# Editing an antibody Fv against a Spirochaetaceae nucleotidyltransferase domain

The binder covered a surface where a glycine-rich loop and exposed tryptophans lay beside a run of acidic residues. The target was a nucleotidyltransferase domain-containing protein from a Spirochaetaceae bacterium.

Target: MNWTAEDTREVAQRRLKKEAVRAAALEQRRSAAHEHAAKLAQEIGAADTTVRRIWGFGSVFDRRLRFREGSDIDLAVEGGSIVAWKMSQQSDWKIDWVELEEQDDSMLRSVQSAGVVLYER

Starting Fv: VH: QVQLQQPGAELVRPGASVKLSCKASGYTFTSRLVNWFKQRPDQGLEWIGRINTILDVIHYNQKFKDKAILTVDRSSSTAYMQLSSLTSEDSAVYYCTRRGNPSPSKKYKEYWGQGTSVTVSS VL: DVVMTQTPLSLPVSLGDQASISCRSSQTFVNSNGDMYLHWYLQKPGQSPKLLIYKVSNRASGVPDRFSGSGSGTDFTLKISRVEAEDLGVYFCSQKFPYLETFGGGTKLEIK

Here is the predicted structure of the unmutated complex.
Amino acid sequence: MNWTAEDTREVAQRRLKKEAVRAAALEQRRSAAHEHAAKLAQEIGAADTTVRRIWGFGSVFDRRLRFREGSDIDLAVEGGSIVAWKMSQQSDWKIDWVELEEQDDSMLRSVQSAGVVLYER
Amino acid sequence: QVQLQQPGAELVRPGASVKLSCKASGYTFTSRLVNWFKQRPDQGLEWIGRINTILDVIHYNQKFKDKAILTVDRSSSTAYMQLSSLTSEDSAVYYCTRRGNPSPSKKYKEYWGQGTSVTVSS
Amino acid sequence: DVVMTQTPLSLPVSLGDQASISCRSSQTFVNSNGDMYLHWYLQKPGQSPKLLIYKVSNRASGVPDRFSGSGSGTDFTLKISRVEAEDLGVYFCSQKFPYLETFGGGTKLEIK
């Protein structure tokens, strides 16, 4: 069986189509994560009056970062209590819960500059 | 070298209040968090709460939220804990801690005060 | 409610023995950096607690290498490979969770 230039192009096109399907599935997953996080943040803020603000950050909320199938939802929280944290842990998604009061200035600036406000009291 | 200065003892009456101090000295204060702990005789340690010295955000153990009030005075590098409506159950040693050098290249450090022994006695 | 259960309550040893102290948490937490803030302390009479091991397995400054920490999930262990007289006292584990710090009840390491 001899490979032609046409055969090589067909293999390349098939590979590109598979990559496009996978990329679309990842984008649908990112969008679902974003929507879930936004709804969860509102629910947490309503239930725990000590929450001042919740940001989404990381690959779900920053398109410059690589989003992968195993990516977490990153939430940074100003204020809060064990109630807010326990609510987040009931999610089917893996939630990385970041207490802003515990972070250094570099992390705080990164969240404030690149994060998306999901809840604000 | 960092030292956390706490008064050694406080003798107080039931029903009164006391304000315990925790002053940092001998090092540039870089930690944003001050934690407070209670240790009764023959018992382990209980976390009372923490205060962020920059954001003025306070987190209490729910057990202590009606007992303790945490404050800070940044100008003197002093944290305070006020205990109210004292009973014999409040007789304990109270520790403050400050954590950390913020440099990621240095090992984690904790600084403990020597503790204030509070005795509630009629 | 998060409970730290520490065993044994009292651990009598002879000098030179290996000692092993267990700490179990009712709940696990790993922060965004992958760290678990599980610490071990030694408290001698009349003194404040002294940090021995931080983040499960890291020895604090000045702590001899005969002390080692290990564990994952909810189960953690402090080992002393050869007990010396200066190691006697009460050992506490602690874990920092979001908005909560919890201590084990303590283990008294004492001479038989």
């Amino acid at each position: 069986m001899n490979w032609t230039a046409e055969d090589t192009r067909e293999v390349a096109q098939r590979r590109l189509k598979k990559e496009a399907v996978r990329a679309a599935a990842l984008e649908q997953r990112r969008s679902a994560a974003h929507e879930h996080a936004a709804k969860l943040a509102q629910e947490i803020g309503a239930a725990d009056t000590t929450v001042r603000r919740i940001w989404g950050f990381g690959s779900v909320f920053d398109r410059r970062l690589r989003f992968r199938e195993g990516s977490d939802i990153d939430l940074a929280v100003e204020g809060g209590s064990i109630v807010a944290w326990k609510m987040s842990q009931q999610s089917d998604w893996k939630i990385d819960w970041v207490e802003l009061e515990e972070q250094d200035d570099s992390m705080l600036r990164s969240v404030q500059s690149a994060g998306v406000v999901l809840y604000e009291r | 070298q960092v030292q956390l200065q706490q008064p050694g003892a406080e003798l107080v009456r039931p029903g009164a209040s006391v304000k315990l101090s925790c002053k940092a000295s001998g090092y540039t204060f870089t930690s944003r968090l001050v934690n407070w702990f209670k240790q009764r005789p023959d018992q382990g340690l209980e976390w009372i709460g923490r205060i962020n010295t920059i954001l003025d955000v306070i987190h209490y153990n729910q057990k202590f939220k009606d007992k303790a009030i945490l404050t800070v005075d940044r100008s003197s590098s002093t944290a305070y804990m006020q205990l109210s409506s004292l009973t014999s159950e409040d007789s304990a040693v109270y520790y403050c801690t400050r954590r950390g050098n913020p440099s990621p290249s240095k090992k984690y450090k904790e600084y403990w005060g020597q503790g204030t022994s509070v005795t509630v006695s009629s | 409610d998060v409970v730290m259960t520490q065993t044994p309550l009292s651990l009598p040893v002879s000098l030179g023995d290996q000692a092993s102290i267990s700490c179990r948490s009712s709940q696990t937490f790993v922060n965004s950096n992958g760290d678990m803030y599980l610490h071990w302390y030694l408290q001698k009479p009349g003194q404040s607690p002294k940090l021995l091991i931080y983040k499960v397995s890291n020895r604090a400054s000045g702590v001899p290498d005969r002390f080692s920490g290990s564990g994952s999930g909810t189960d953690f262990t402090l080992k002393i490979s050869r007990v010396e007289a200066e190691d006697l006292g009460v050992y506490f584990c602690s874990q920092k969770f979001p908005y909560l710090e919890t201590f084990g009840g303590g283990t008294k390491l004492e001479i038989k």

Every structure here, and every gain, loss or tie, is a computational estimate rather than a measurement. Numbering is sequential along each chain. Binder residues are marked heavy or light, and all others are the target's. "The parent" means the best design up to that point.

## Design 1: heavy V57F/light Q27R

Heavy Val57 lay against Glu101, while light Gln27 had no steady partner. The pair was computed to bind far more weakly than the starting Fv and was dropped. No reliable complex emerged. Phenylalanine may have crowded the site, but neither edit was tested alone.

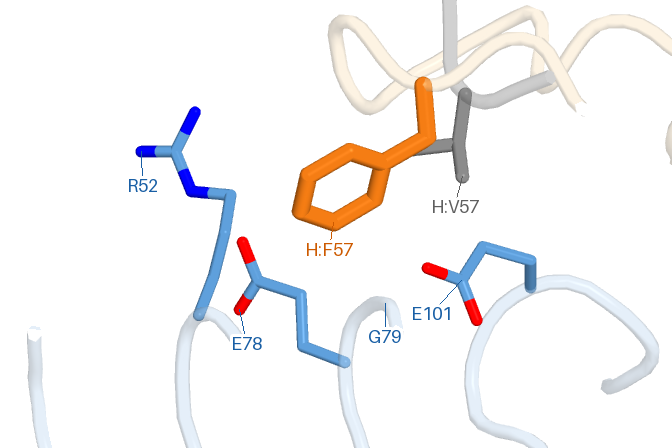
Heavy V57F near Arg52, Glu78 and Glu101, with the old side chain gray, the new one orange and target residues blue. These views use one predicted model apiece and draw its polar contacts as dashes; the text follows the consensus of the predictions, so the two can differ.

## Design 2: heavy I54R

Heavy Ile54, in CDR-H2, made no lasting contact. The predicted hold tightened, and this design became the parent. The arginine formed a salt bridge with Glu78, suggesting that a long, positive side chain could exploit acidic groups beyond isoleucine's reach.

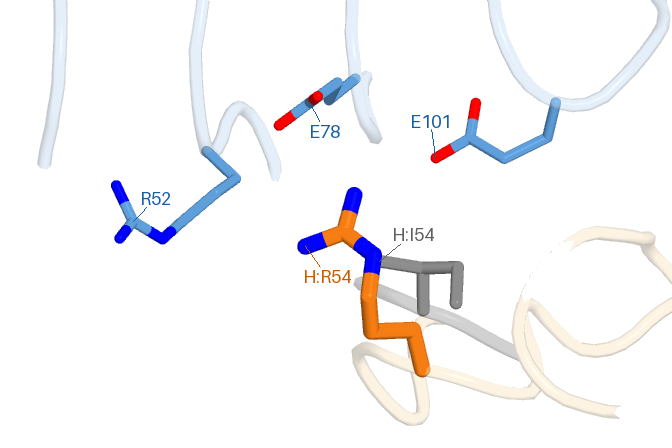
Heavy I54R with Arg52, Glu78 and Glu101, the old binder overlaid on the new pose.

## Design 3: heavy P102T

Heavy Pro102, in CDR-H3, had no regular partner. With threonine in place, predicted binding roughly matched the parent's, so the parent stayed. The threonine only grazed Gln103, probably too little to matter, and the pose shifted.

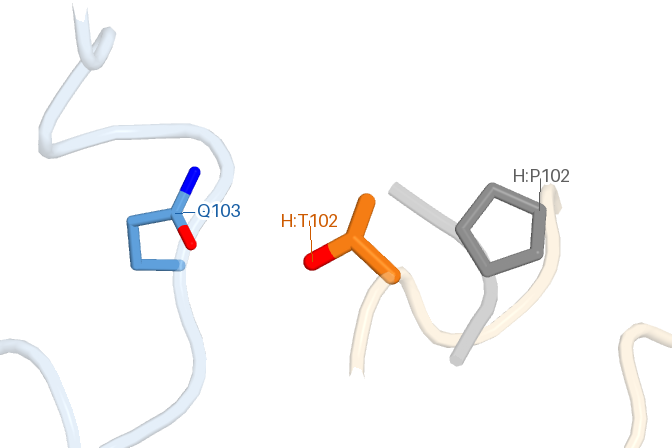
Heavy P102T beside Gln103.

## Design 4: heavy N52Q/L55H, light P98L/Y99S

Heavy Asn52 hydrogen-bonded to Glu101, heavy Leu55 touched Arg52, and light Pro98 rested on Trp85. Light Tyr99 lay along Gly80, Ser81, Ile82, Trp85 and Glu99, hydrogen-bonding to Trp97 and the Gly79 backbone.

These edits left a much weaker predicted binder, with no dependable pose, and were discarded. Losing the tyrosine ring was a plausible cause, though the simultaneous edits obscured the blame.

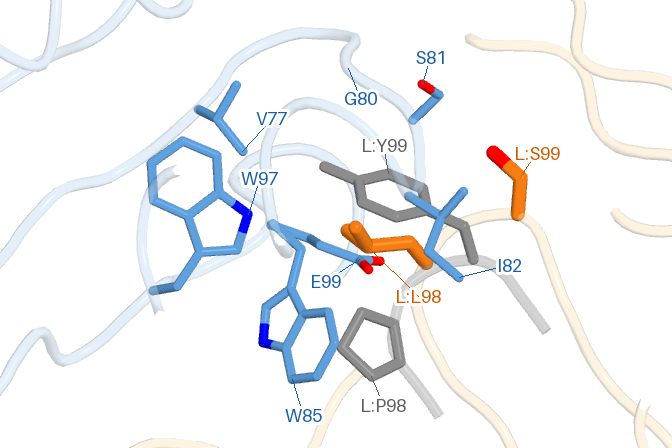
Light P98L/Y99S near Ile82, Trp85, Trp97 and Glu99.

## Design 5: heavy N101P

Heavy Asn101 shared a backbone hydrogen bond with Glu102. Against the parent, the edit likely tied on binding and was not kept. Proline, which lacks a backbone NH, made no steady contact. New packing elsewhere, including heavy Arg50 on Glu102, may have compensated.

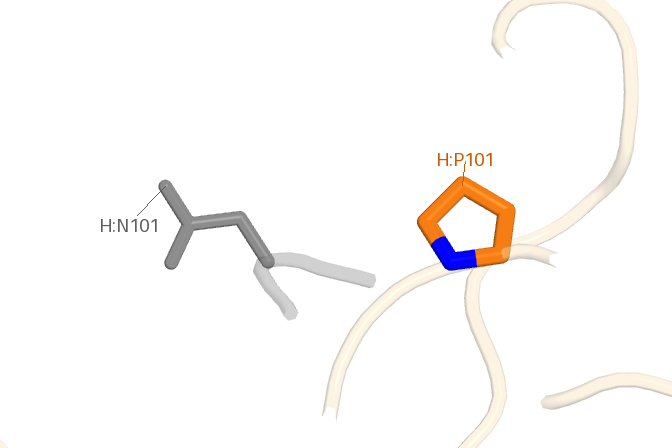
Heavy N101P, with the old binder overlaid on the new pose.

## Design 6: heavy S31D/P102T

Heavy Ser31 brushed Glu101, and heavy Pro102 had no stable contact. Predicted affinity was neither gained nor lost, and the parent stood. Neither new residue engaged the target. In the shifted pose, heavy Arg54 traded Glu78 for Asp105, suggesting either acid could serve.

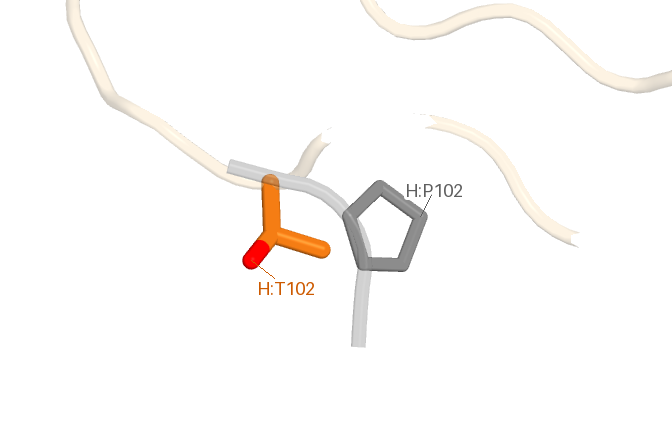
Close-up of heavy P102T.

## Design 7: heavy P102T/P104S/K109E, light F29Y

Heavy Pro102, Pro104 and Lys109 lacked steady contacts, while light Phe29 sat against Trp85. Computed binding was tighter, and all four edits passed into the new parent.

Light Tyr29 kept Trp85 and also reached Gln89. The edited heavy residues remained unengaged, but the pose moved and heavy Arg54 paired with Asp105. Either the added reach or a more pliable CDR-H3 might have helped, so no single edit earned the credit.

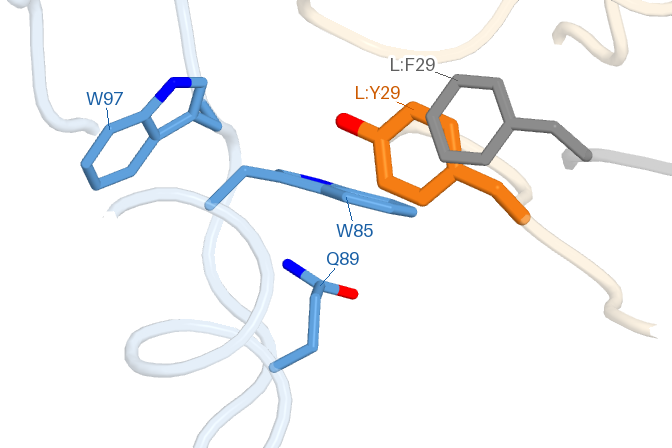
Light F29Y with Trp85, Gln89 and Trp97.

## Design 8: light Y99W

Light Tyr99 nestled between the Gly79–Ile82 stretch and Trp85, Trp97 and Glu99. The modelled hold became far looser, and the edit was rejected. No trustworthy pose remained. Tryptophan is bulkier and has no hydroxyl, so the site apparently needed tyrosine's particular shape and hydrogen bonding.

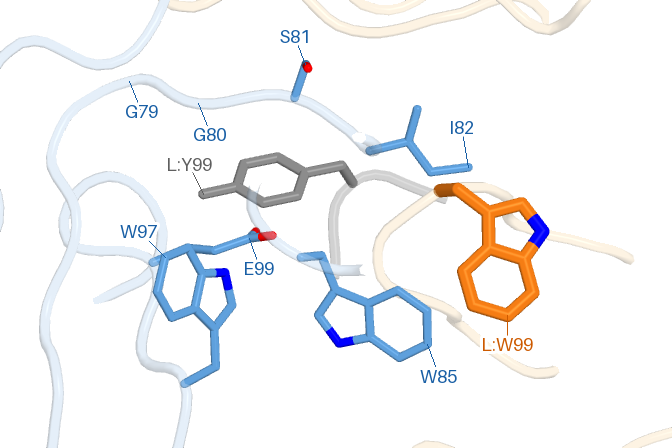
Light Y99W among Gly79, Ile82, Trp85, Trp97 and Glu99.

## Design 9: heavy L33Y/N52R, light P98V/Y99K

Heavy Leu33 touched Glu102, and heavy Asn52 hydrogen-bonded to the Glu101 backbone. Light Pro98 contacted Trp85, Trp97 and Glu99, with light Tyr99 seated alongside.

The design was predicted to fall far short of the parent, which stayed. It could not be placed reliably on the target. Added positive charge apparently could not offset disturbing these contacts, though no one edit was isolated.

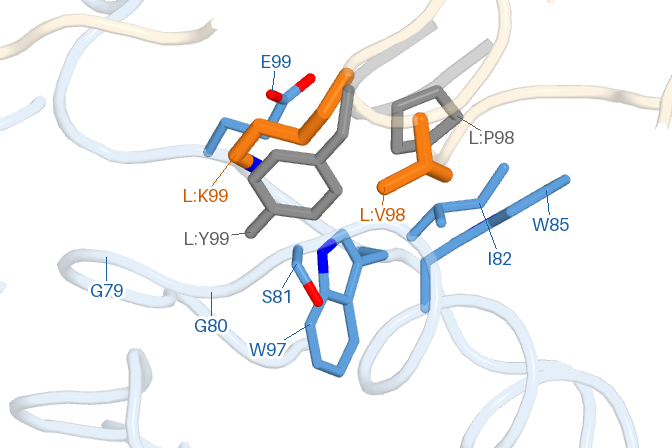
Light P98V/Y99K overlaid on the earlier pose, near Trp85, Trp97 and Glu99.

## Design 10: heavy L33V/light P98S

Heavy Leu33 leaned on Glu102, and light Pro98 on Trp85, Trp97 and Glu99. The edits left a far weaker predicted binder and were dropped. The pose became uncertain even with light Tyr99 intact. Valine's shorter reach, the loss of proline's rigid nonpolar ring, or both could have been responsible.

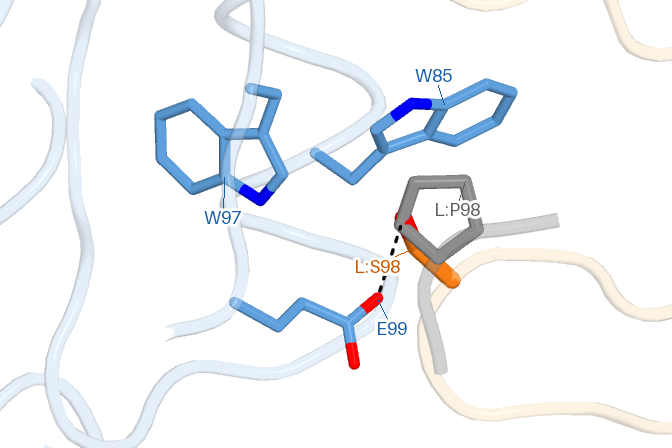
Light P98S beside Trp85, Trp97 and Glu99.

## Design 11: heavy N52S/light E101L

Heavy Asn52 bonded to the Glu101 backbone, while light Glu101 had no steady partner. This pair likely beat the parent on binding and was carried forward.

Heavy Ser52 settled against the target's Glu101, which gained a salt bridge from heavy Arg50. Light Leu101 stayed unengaged. The smaller serine may have made room, and removing a negative charge may have suited the acidic surface, but these effects were not separated.

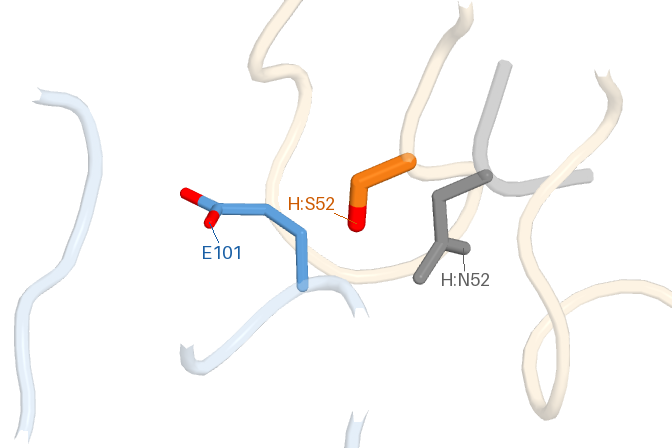
Heavy N52S beside the target's Glu101.

## Design 12: heavy R32L

Heavy Arg32 only skimmed Asp104. Predicted affinity was essentially unchanged, and the parent stayed. Leucine found no lasting contact, suggesting that this marginal arginine had contributed little despite its acidic neighbor.

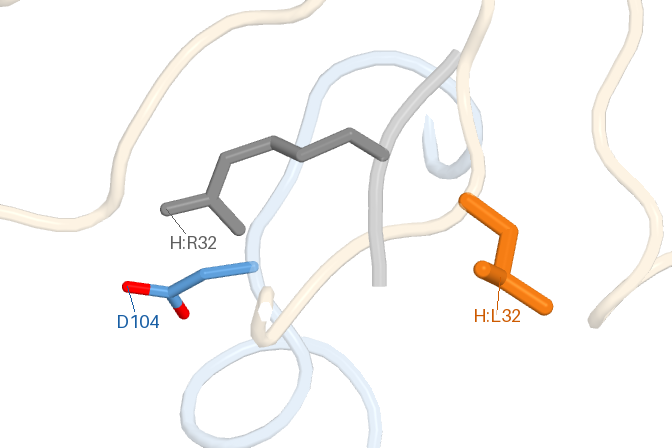
Heavy R32L near Asp104.

## Design 13: light Y99L

Light Tyr99 still packed across the loop and tryptophans, hydrogen-bonding to Gly79, Trp97 and Glu99. Computed binding weakened, and the edit was rejected.

Leucine touched Thr50, Gly79, Gly80 and Ser81 but lost the tryptophans and those hydrogen bonds. Heavy Arg50 also lost its salt bridge to Glu99. Nonpolar bulk alone seemed unable to replace tyrosine.

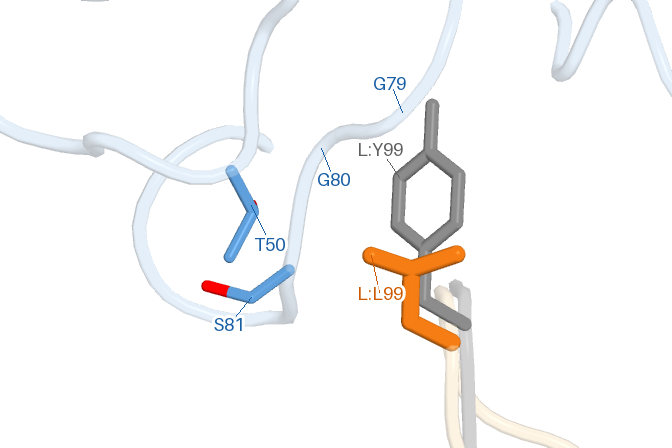
Light Y99L with Thr50 and Gly79–Ser81, the old binder overlaid on the new pose.

## Design 14: light F97I

Light Phe97, in CDR-L3, had no steady contact in this parent. The predicted hold tightened, and the edit was kept. Isoleucine packed against Trp85, and light Pro98 regained Trp97. Light Ser32 also hydrogen-bonded to Asp72. The compact, branched side chain probably let the loop sit more snugly against the tryptophans.

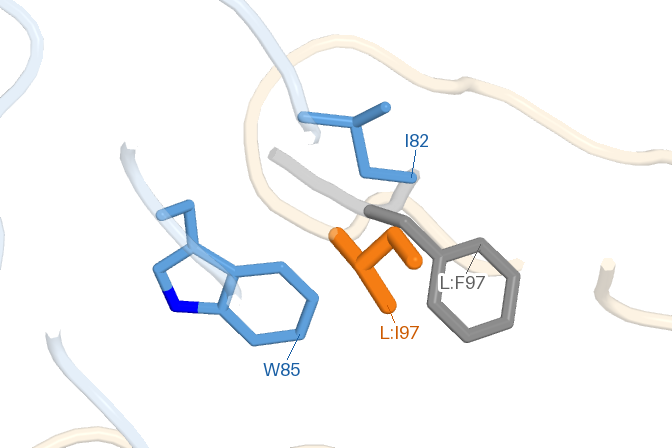
Light F97I with Ile82 and Trp85.

## Design 15: light Y29F/Y99M

Light Tyr29 rested on Trp85, and light Tyr99 occupied its usual site. With both edits, the binder was predicted to underperform the parent badly, so neither was kept.

Light Phe29 retained Trp85. Light Met99 kept the backbone bond to Glu99 but lost both tryptophans and the Gly79 hydrogen bond. That made Y99M the likelier cause, although it was not tested alone.

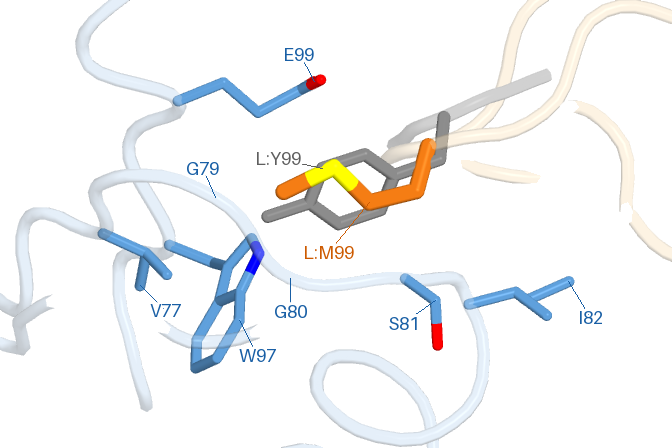
Light Y99M near Gly79, Ile82, Trp97 and Glu99.

## The best design and what this target wants

Design 14 was best, with a confidently modelled interface and far stronger predicted binding than the start. It carried heavy N52S/I54R/P102T/P104S/K109E and light F29Y/F97I/E101L.

Final Fv: VH: QVQLQQPGAELVRPGASVKLSCKASGYTFTSRLVNWFKQRPDQGLEWIGRISTRLDVIHYNQKFKDKAILTVDRSSSTAYMQLSSLTSEDSAVYYCTRRGNTSSSKKYEEYWGQGTSVTVSS VL: DVVMTQTPLSLPVSLGDQASISCRSSQTYVNSNGDMYLHWYLQKPGQSPKLLIYKVSNRASGVPDRFSGSGSGTDFTLKISRVEAEDLGVYFCSQKIPYLLTFGGGTKLEIK

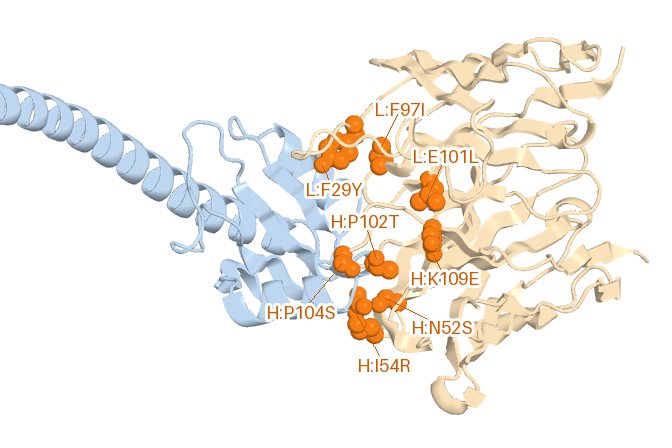
The final complex, with the target pale blue, the binder pale orange and side chains that differ from the start as orange spheres.

The predictions favored tyrosine at light 99, packing against Trp85 and Trp97 while hydrogen-bonding to the Gly79 backbone. Around Trp85 they favored compact nonpolar residues, light Ile97 and Pro98, plus an aromatic ring at light 29.

On the acidic side, they favored well-placed positive charges: heavy Arg50 and light Lys96 at the Glu99–Glu102 stretch, and heavy Arg54 reaching Asp105. The best model covered Glu101 with a small heavy Ser52 and aliphatic heavy Leu33, Leu55 and Val57. CDR-H3 tolerated edits but made no steady final contacts.

Above all, the predictions argued against replacing light Tyr99. Edits at heavy 33, 55 and 57 or light 98 also looked risky, though these were only tried in combinations.